Side-chain preferences of a nanobody designed against PhoB

The target was PhoB from an unclassified Bradyrhizobium, an OmpR-family response regulator of the phosphate regulon. The sequence used may represent a single domain.

Target sequence: MEVPKNQASKQLSDGDEQSNSARVACSRDHLEFLDVVMDVRTQRVSRSGRPIKMRPVEFRLLQYFLEHPQQVFSRAELLSSIWGQHLHVVSRTVDVHVGRLRKALNKNGQPNCIRTVHSRGYSLDAQD

Starting nanobody (VHH), 121 residues: ELQLVESGGGLVQAGGSLTVSCAASGSTFGINLMGWSRQAPGKERELVAEITDDGSTEYADTVKGRFTISRDNAKNTLYLQMNSLKPEDTAMYYCAALVENESTYTIPWYWGQGTQVTVSG

The two are predicted to dock like this:
């Protein structure tokens, strides 16, 4: 039995010869919230203009948060979106990787922007 | 690419014990999570046990207290010790690994081909 892969966003650009992927890439490949900026195509992250290096799991977590700013995600939602639903029964792994993401984002003393919503989960949010 | 090869399956009487192994080779760098799943004939594949890169373990309720997952990082080998085996534990047992690929920034899953465990009652 194959492990299913979630395949979203396989949209083809129609009719865009000159404005080809530049405008669509800015739409799909450029994400930002507050001073956090992600370029999905080049796999680069910065905060306040300073580059941040992070592992693929933290990158995918941040991407998911940046695609839905201010939305509260449960540990189960994050687990299923990043690690896949069939192969993980425990949500503690989410806490470890959110912690690593926070450390990477706050490295130069910037305020926390991944908020813990007690009993609910996590949100990318300006509220410390 | 990462390759996973299971071994140690076989026929065991109910109440008995068996250890299955999964040898990881090739591109073993970046393994984030490893685990065992099983599939009995006519049933969906189900998670049995998992172990994270920080050593934390989790088990399906149906095997908790009877099965133990462990990992030898020096040998890149994952183990599942199965005690107090029951006929309902009969299944093909699959090793799986989630890998962080820093070149593509993807987190693909890899699966072995499985090893058969048969528990006769």
């Amino acid at each position: 039995m194959e492990v299913p892969k979630n395949q979203a966003s396989k949209q083809l650009s129609d009719g865009d010869e000159q404005s080809n992927s530049a405008r669509v890439a800015c739409s799909r490949d450029h994400l930002e919230f507050l001073d956090v900026v992600m370029d999905v195509r080049t796999q680069r992250v910065s905060r306040s203009g300073r580059p941040i290096k992070m592992r693929p799991v933290e990158f995918r977590l941040l991407q998911y948060f940046l695609e839905h700013p201010q939305q509260v995600f449960s540990r189960a939602e994050l687990l299923s979106s990043i690690w896949g639903q069939h192969l993980h029964v425990v949500s503690r792994t989410v806490d470890v990787h959110v912690g690593r993401l926070r450390k990477a984002l706050n490295k130069n003393g910037q305020p926390n922007c991944i908020r813990t919503v007690h009993s609910r989960g996590y949100s990318l949010d300006a509220q410390d | 690419e990462l390759q996973l090869v299971e071994s140690g399956g076989g026929l065991v009487q109910a109440g008995g014990s068996l250890t299955v192994s999964c040898a990881a080779s090739g591109s073993t760098f970046g393994i984030n999570l490893m685990g065992w799943s099983r599939q009995a004939p006519g049933k969906e594949r189900e998670l049995v046990a998992e172990i994270t890169d920080d050593g934390s373990t989790e088990y399906a309720d149906t095997v908790k207290g009877r099965f133990t997952i462990s990992r030898d990082n020096a040998k890149n080998t994952l183990y599942l010790q199965m005690n107090s085996l029951k006929p309902e534990d009969t299944a093909m047992y699959y090793c799986a690994a989630l890998v962080e690929n820093e070149s593509t920034y993807t987190i693909p899953w890899y699966w072995g081909q499985g090893t058969q465990v048969t528990v006769s009652g």

The site on the target comprised helical residues P56 to R60, I82, W83, R92, T93, V96, H97 and R100, strand residue Q43, and loop residues M54, R55 and L87 to V90. Numbering is sequential along each chain and follows no antibody scheme. All structures and changes in binding were computed, and none was confirmed by measurement. Each candidate was made from, and compared with, the best design so far, termed the incumbent.

1. The mutation D53→N removed the charge from a CDR2 aspartate that formed salt bridges with target R55 and R100. Versus the incumbent, this candidate was predicted to be much the weaker binder. It could not be placed reliably, but since asparagine is nearly the size of aspartate, the lost charge was the likely cause.

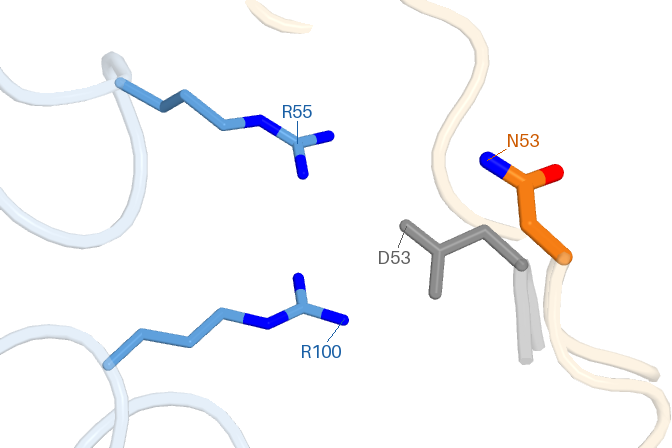
D53→N beside target R55 and R100, with the old side chain gray, the new one orange and target residues blue. The close-ups each come from a single predicted structure, whose polar contacts are dashed; only those that persist from model to model count as bonds in the text.

2. In CDR3, Y105→L replaced a tyrosine that lay against target Q43, P56 and F59 and hydrogen-bonded to the M54 backbone. In the computational screen, it was predicted to weaken binding. Leucine kept the packing partners without the hydrogen bond. Elsewhere, binder E50 gained contacts with target V90 and T93, while binder N32 and L98 lost target H97 and W83, respectively. A shorter, branched side chain may have fitted this surface less well.

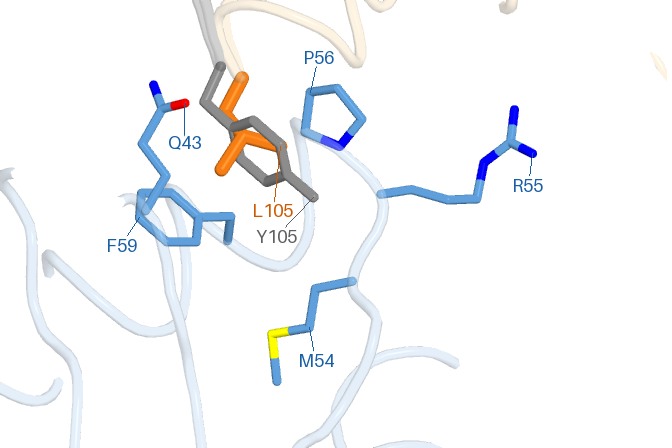
Y105→L with target Q43, M54, R55, P56 and F59.

3. E100→F altered a CDR3 glutamate that packed along target R55, P56 and V57, paired with the R55 charge and hydrogen-bonded to the V57 backbone, although it lay near the like-charged target E58. The candidate's predicted binding was weaker than the incumbent's. No dependable structure emerged, but losing the polar contacts presumably outweighed any relief from repulsion.

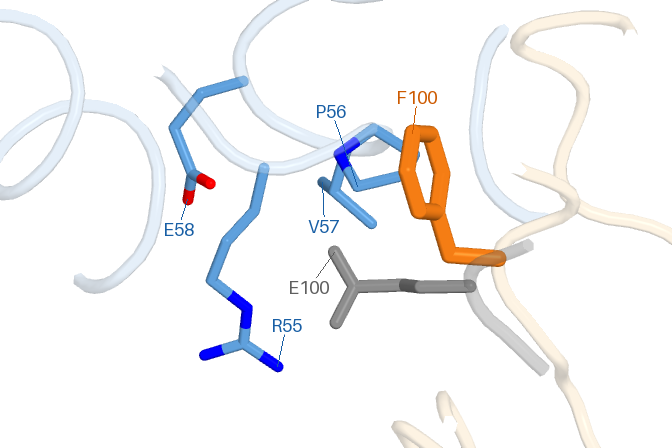
E100→F with target R55, P56, V57 and E58.

4. L33→S put a small polar residue in place of a CDR1 leucine resting on target H88. Its predicted effect was to reduce binding sharply. The binding geometry was uncertain, though serine was plausibly too small to cover the histidine ring.

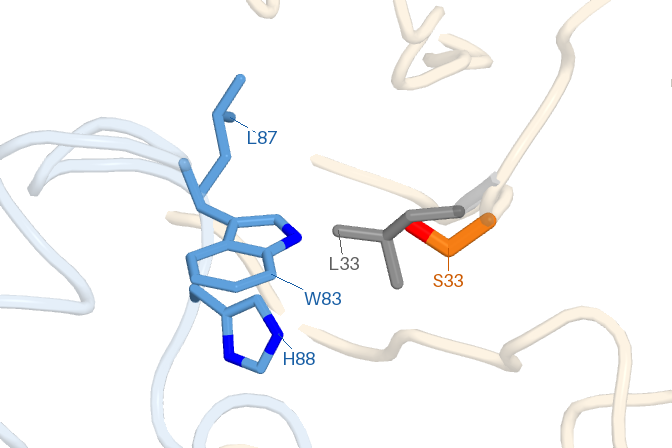
L33→S with target W83, L87 and H88.

5. Y105→S removed the binder ring that met target Q43, P56 and F59. Relative to the incumbent, this candidate was expected to bind far more weakly. No reliable complex was obtained, and serine probably lacked the reach and nonpolar surface to span the patch.

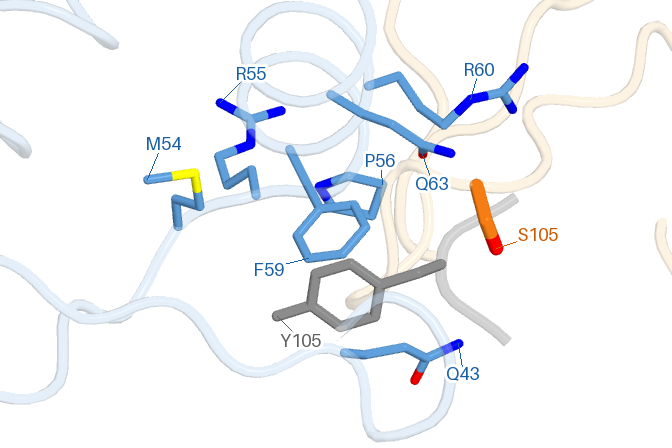
Y105→S with target residues including Q43, M54, P56 and F59.

6. L98→R introduced a positive charge where a CDR3 leucine touched target W83. The screen predicted a large loss of binding. The arginine's contacts could not be established, but a long, charged side chain may have been hard to accommodate against this hydrophobic residue.

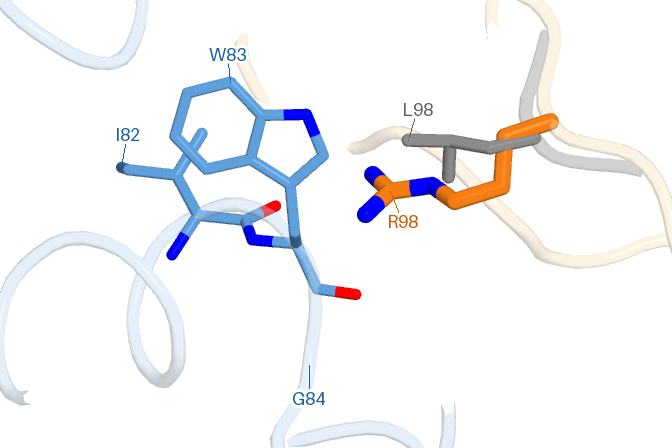
L98→R with target I82, W83 and G84.

7. L33→E substituted an acid for the CDR1 leucine lying against target H88. When this candidate was assessed, its computed binding fell far below the incumbent's. It had no trustworthy placement. Together with the serine result, this suggested that nonpolar contact suited the position better than a polar partner for histidine.

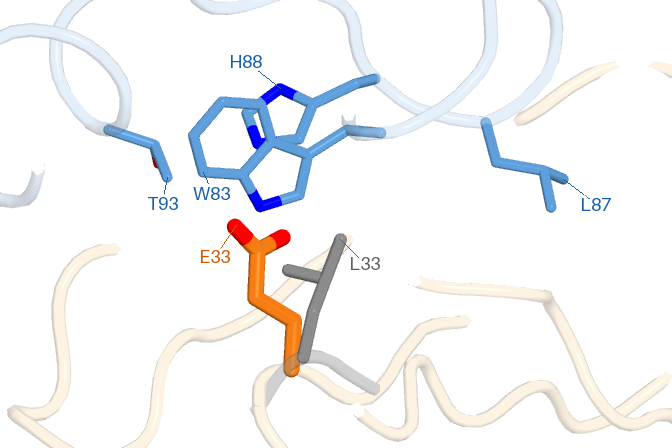
L33→E with target W83, L87, H88 and T93.

8. Y105→I placed an aliphatic side chain where the binder's tyrosine covered target Q43, P56 and F59. What it did, in the prediction, was greatly reduce binding. The complex was not modelled with confidence. Because its isomer leucine had cost less, branching next to the backbone seemed a particular liability.

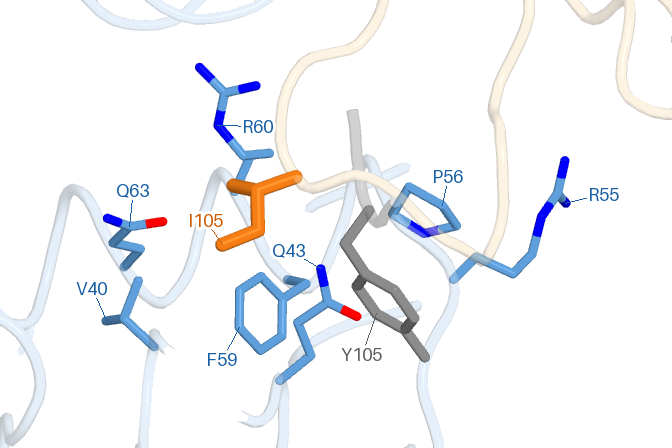
Y105→I with target residues including Q43, P56 and F59.

9. Y105→T exchanged the same tyrosine, with its hydrogen bond to the target M54 backbone, for a short hydroxyl-bearing residue. Against the incumbent, the candidate was predicted to be a far weaker binder. Its orientation remained unresolved, but threonine probably combined the short reach of serine with the awkward branching of isoleucine.

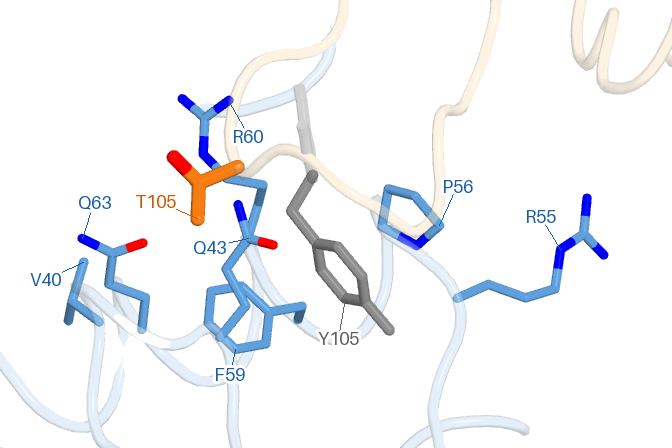
Y105→T with target residues including Q43, P56 and F59.

10. E58→N shortened and neutralized a glutamate in the binder's CDR2 that leaned on target V90. In the screen, the mutation was predicted to strengthen binding, and the candidate became the incumbent. Asparagine retained the V90 contact and added a hydrogen bond to target R92. The compact amide may have fitted better, even though a nearby arginine might seem to favor an acid.

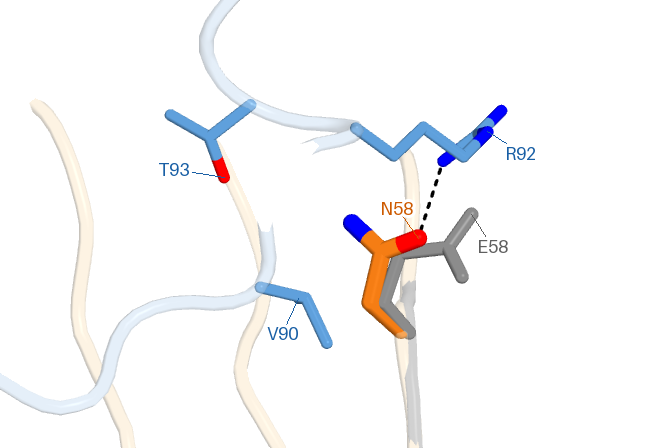
Binder E58→N with target V90, R92 and T93.

11. E102→F installed an aromatic ring in place of a CDR3 glutamate that contacted target P56. This candidate's modelled binding was stronger than the incumbent's, and the mutation was carried forward with E58→N. Phenylalanine lay against both target R55 and P56, probably offering a broader nonpolar face to the arginine side chain and the proline ring.

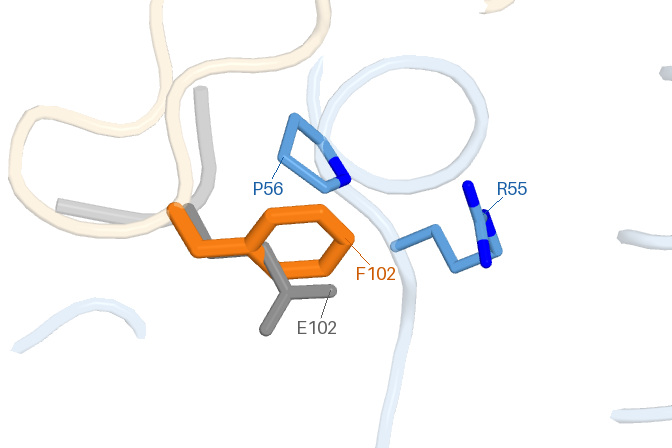
E102→F with target R55 and P56.

12. T106→W enlarged a CDR3 threonine that only grazed target P56 and R60. The computed effect was a steep reduction in binding. No credible arrangement was found to explain it, although tryptophan may have crowded the interface or disturbed the loop between binder Y105 and I107.

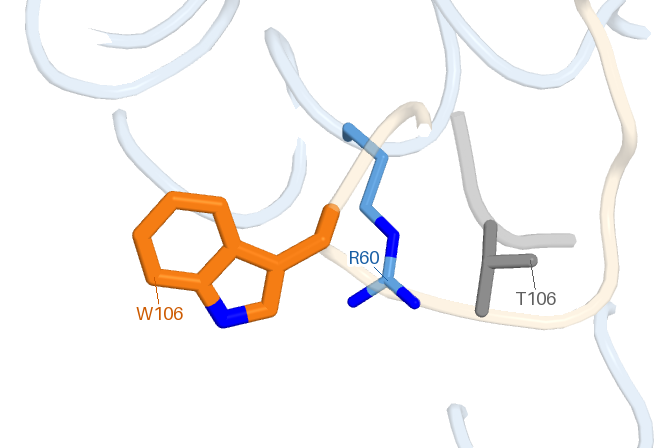
T106→W with target R60.

13. T52→L put a larger, nonpolar residue at a CDR2 position in marginal contact with target T93. Versus the incumbent, this candidate was predicted to be the stronger binder, and it took the incumbent's place. Leucine reached target V96, while binder framework residue L47 regained contact with target H88. Hydrophobic packing against the helix was the likely benefit.

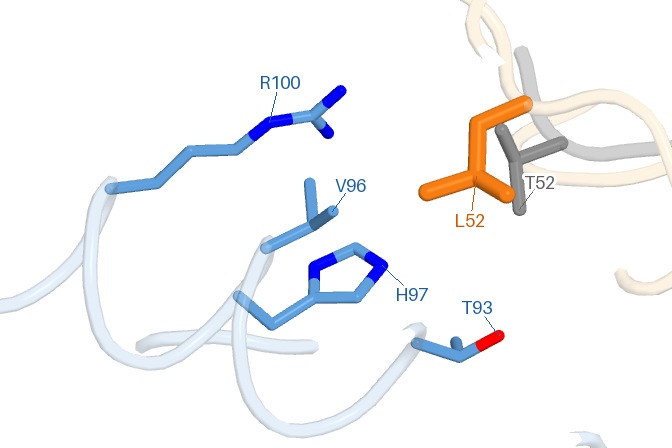
T52→L with target T93, V96, H97 and R100.

14. E50→D shortened a CDR2 glutamate that, in the incumbent, sat against target V89 and hydrogen-bonded to T93. The screen predicted essentially unchanged binding, and the incumbent was retained. Aspartate merely brushed target V89 and V90, suggesting that the glutamate's contacts brought little net benefit.

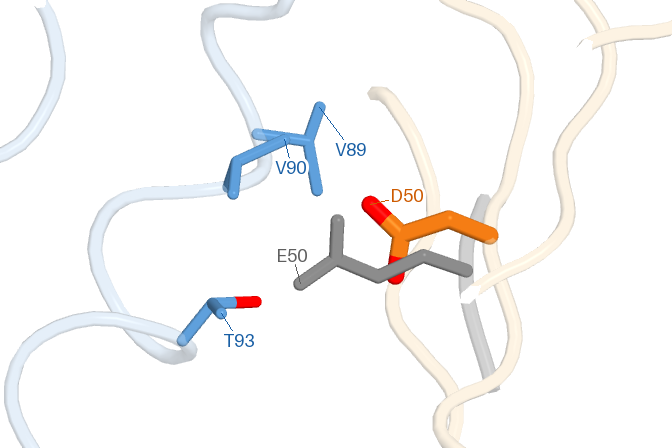
E50→D with target V89, V90 and T93.

15. L52→K replaced the CDR2 leucine that rested on target V96. On assessment, the candidate's predicted binding was far weaker than the incumbent's. Lysine lay against target T93 instead. Binder E50, D54 and W111 lost their contacts with target T93, R100 and L87, respectively, although binder L98 gained contact with target W83. A positive charge probably suited neither the nonpolar valine nor the nearby R100.

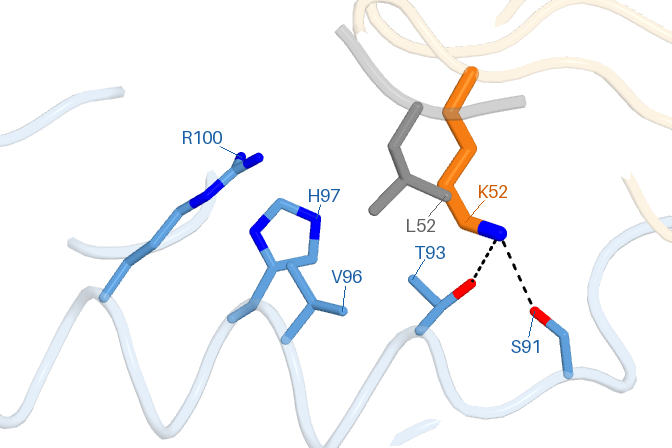
L52→K with target S91, T93, V96, H97 and R100.

16. Y105→M introduced a flexible, unbranched side chain where the binder's tyrosine met target Q43, P56, F59 and the M54 backbone. Its predicted effect was to leave binding about as it was, and tyrosine was kept. Methionine preserved the packing without the hydrogen bond, implying that reach and shape mattered more than that bond. It was, however, tested in a later incumbent than the other replacements at this position.

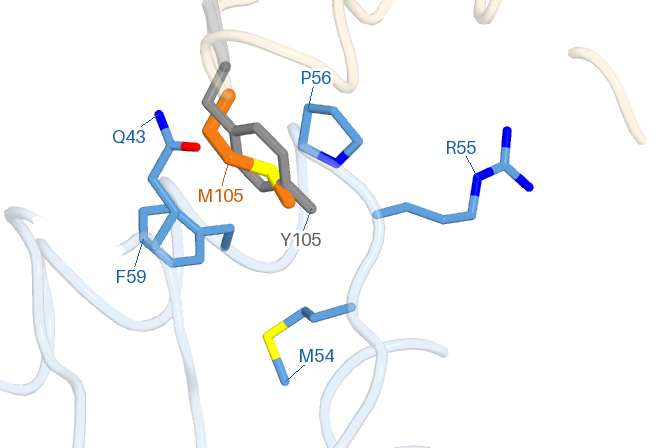
Y105→M with target Q43, M54, R55, P56 and F59.

17. E100→D removed a methylene from the CDR3 glutamate that formed a salt bridge with target R55 and a hydrogen bond with the V57 backbone. Compared with the incumbent, the candidate was expected to be much the weaker binder. It could not be positioned with confidence, but charge alone appeared insufficient without the reach of glutamate. The contacts did not explain why the penalty exceeded that seen earlier for phenylalanine.

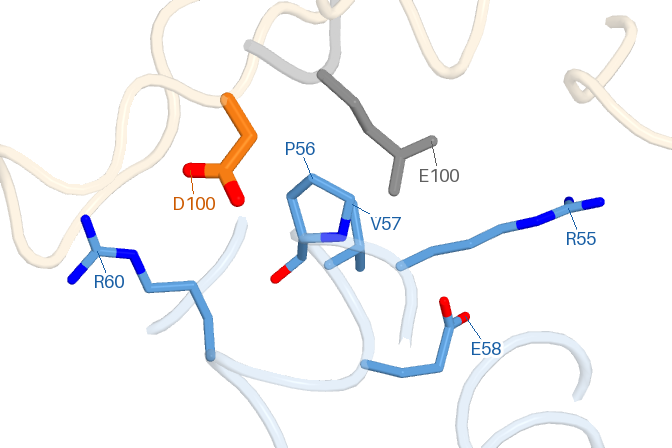
E100→D with target R55, P56, V57, E58 and R60.

The best design overall was candidate 13, which combined T52→L, E58→N and E102→F. It was predicted to bind far better than the starting nanobody, and its interface was modelled with moderate confidence.

Final sequence: ELQLVESGGGLVQAGGSLTVSCAASGSTFGINLMGWSRQAPGKERELVAEILDDGSTNYADTVKGRFTISRDNAKNTLYLQMNSLKPEDTAMYYCAALVENFSTYTIPWYWGQGTQVTVSG

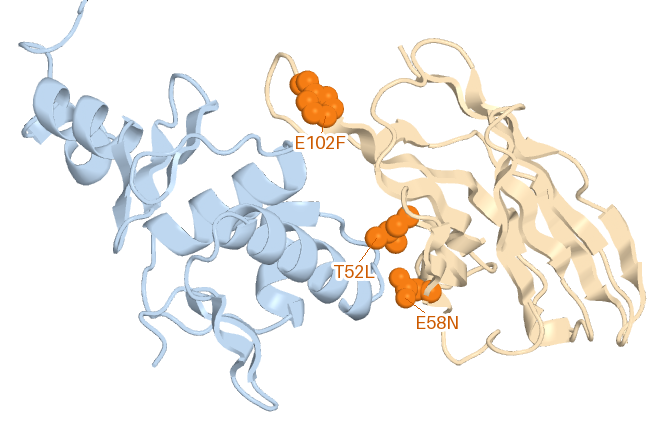
The final complex, with the target pale blue, the binder pale orange and the side chains changed by T52→L, E58→N and E102→F as orange spheres.

The predictions favored a binder that met target R55 and R100 with well-placed acids. Binder D53 paired with both arginines and E100 with R55, and neither tolerated even a conservative replacement. Binder D54 also paired with R100 but was not varied. Around these charges, nonpolar packing was preferred: leucine at position 52 against target V96, phenylalanine at 102 against target R55 and P56, and tyrosine or methionine at 105 across target Q43, P56 and F59. Asparagine was favored at binder position 58, beside target V90, although its hydrogen bond to R92 was absent from the final model. Position 50 accepted either acid, while binder L47, I107, W109 and W111 supplied further packing that went untested.

The predictions disfavored short or branched residues at binder position 105, lysine at 52 and tryptophan at 106. They also argued against polar or charged replacements for binder L33 and L98, at least in the starting design, since neither leucine was among the principal contacts of the final interface.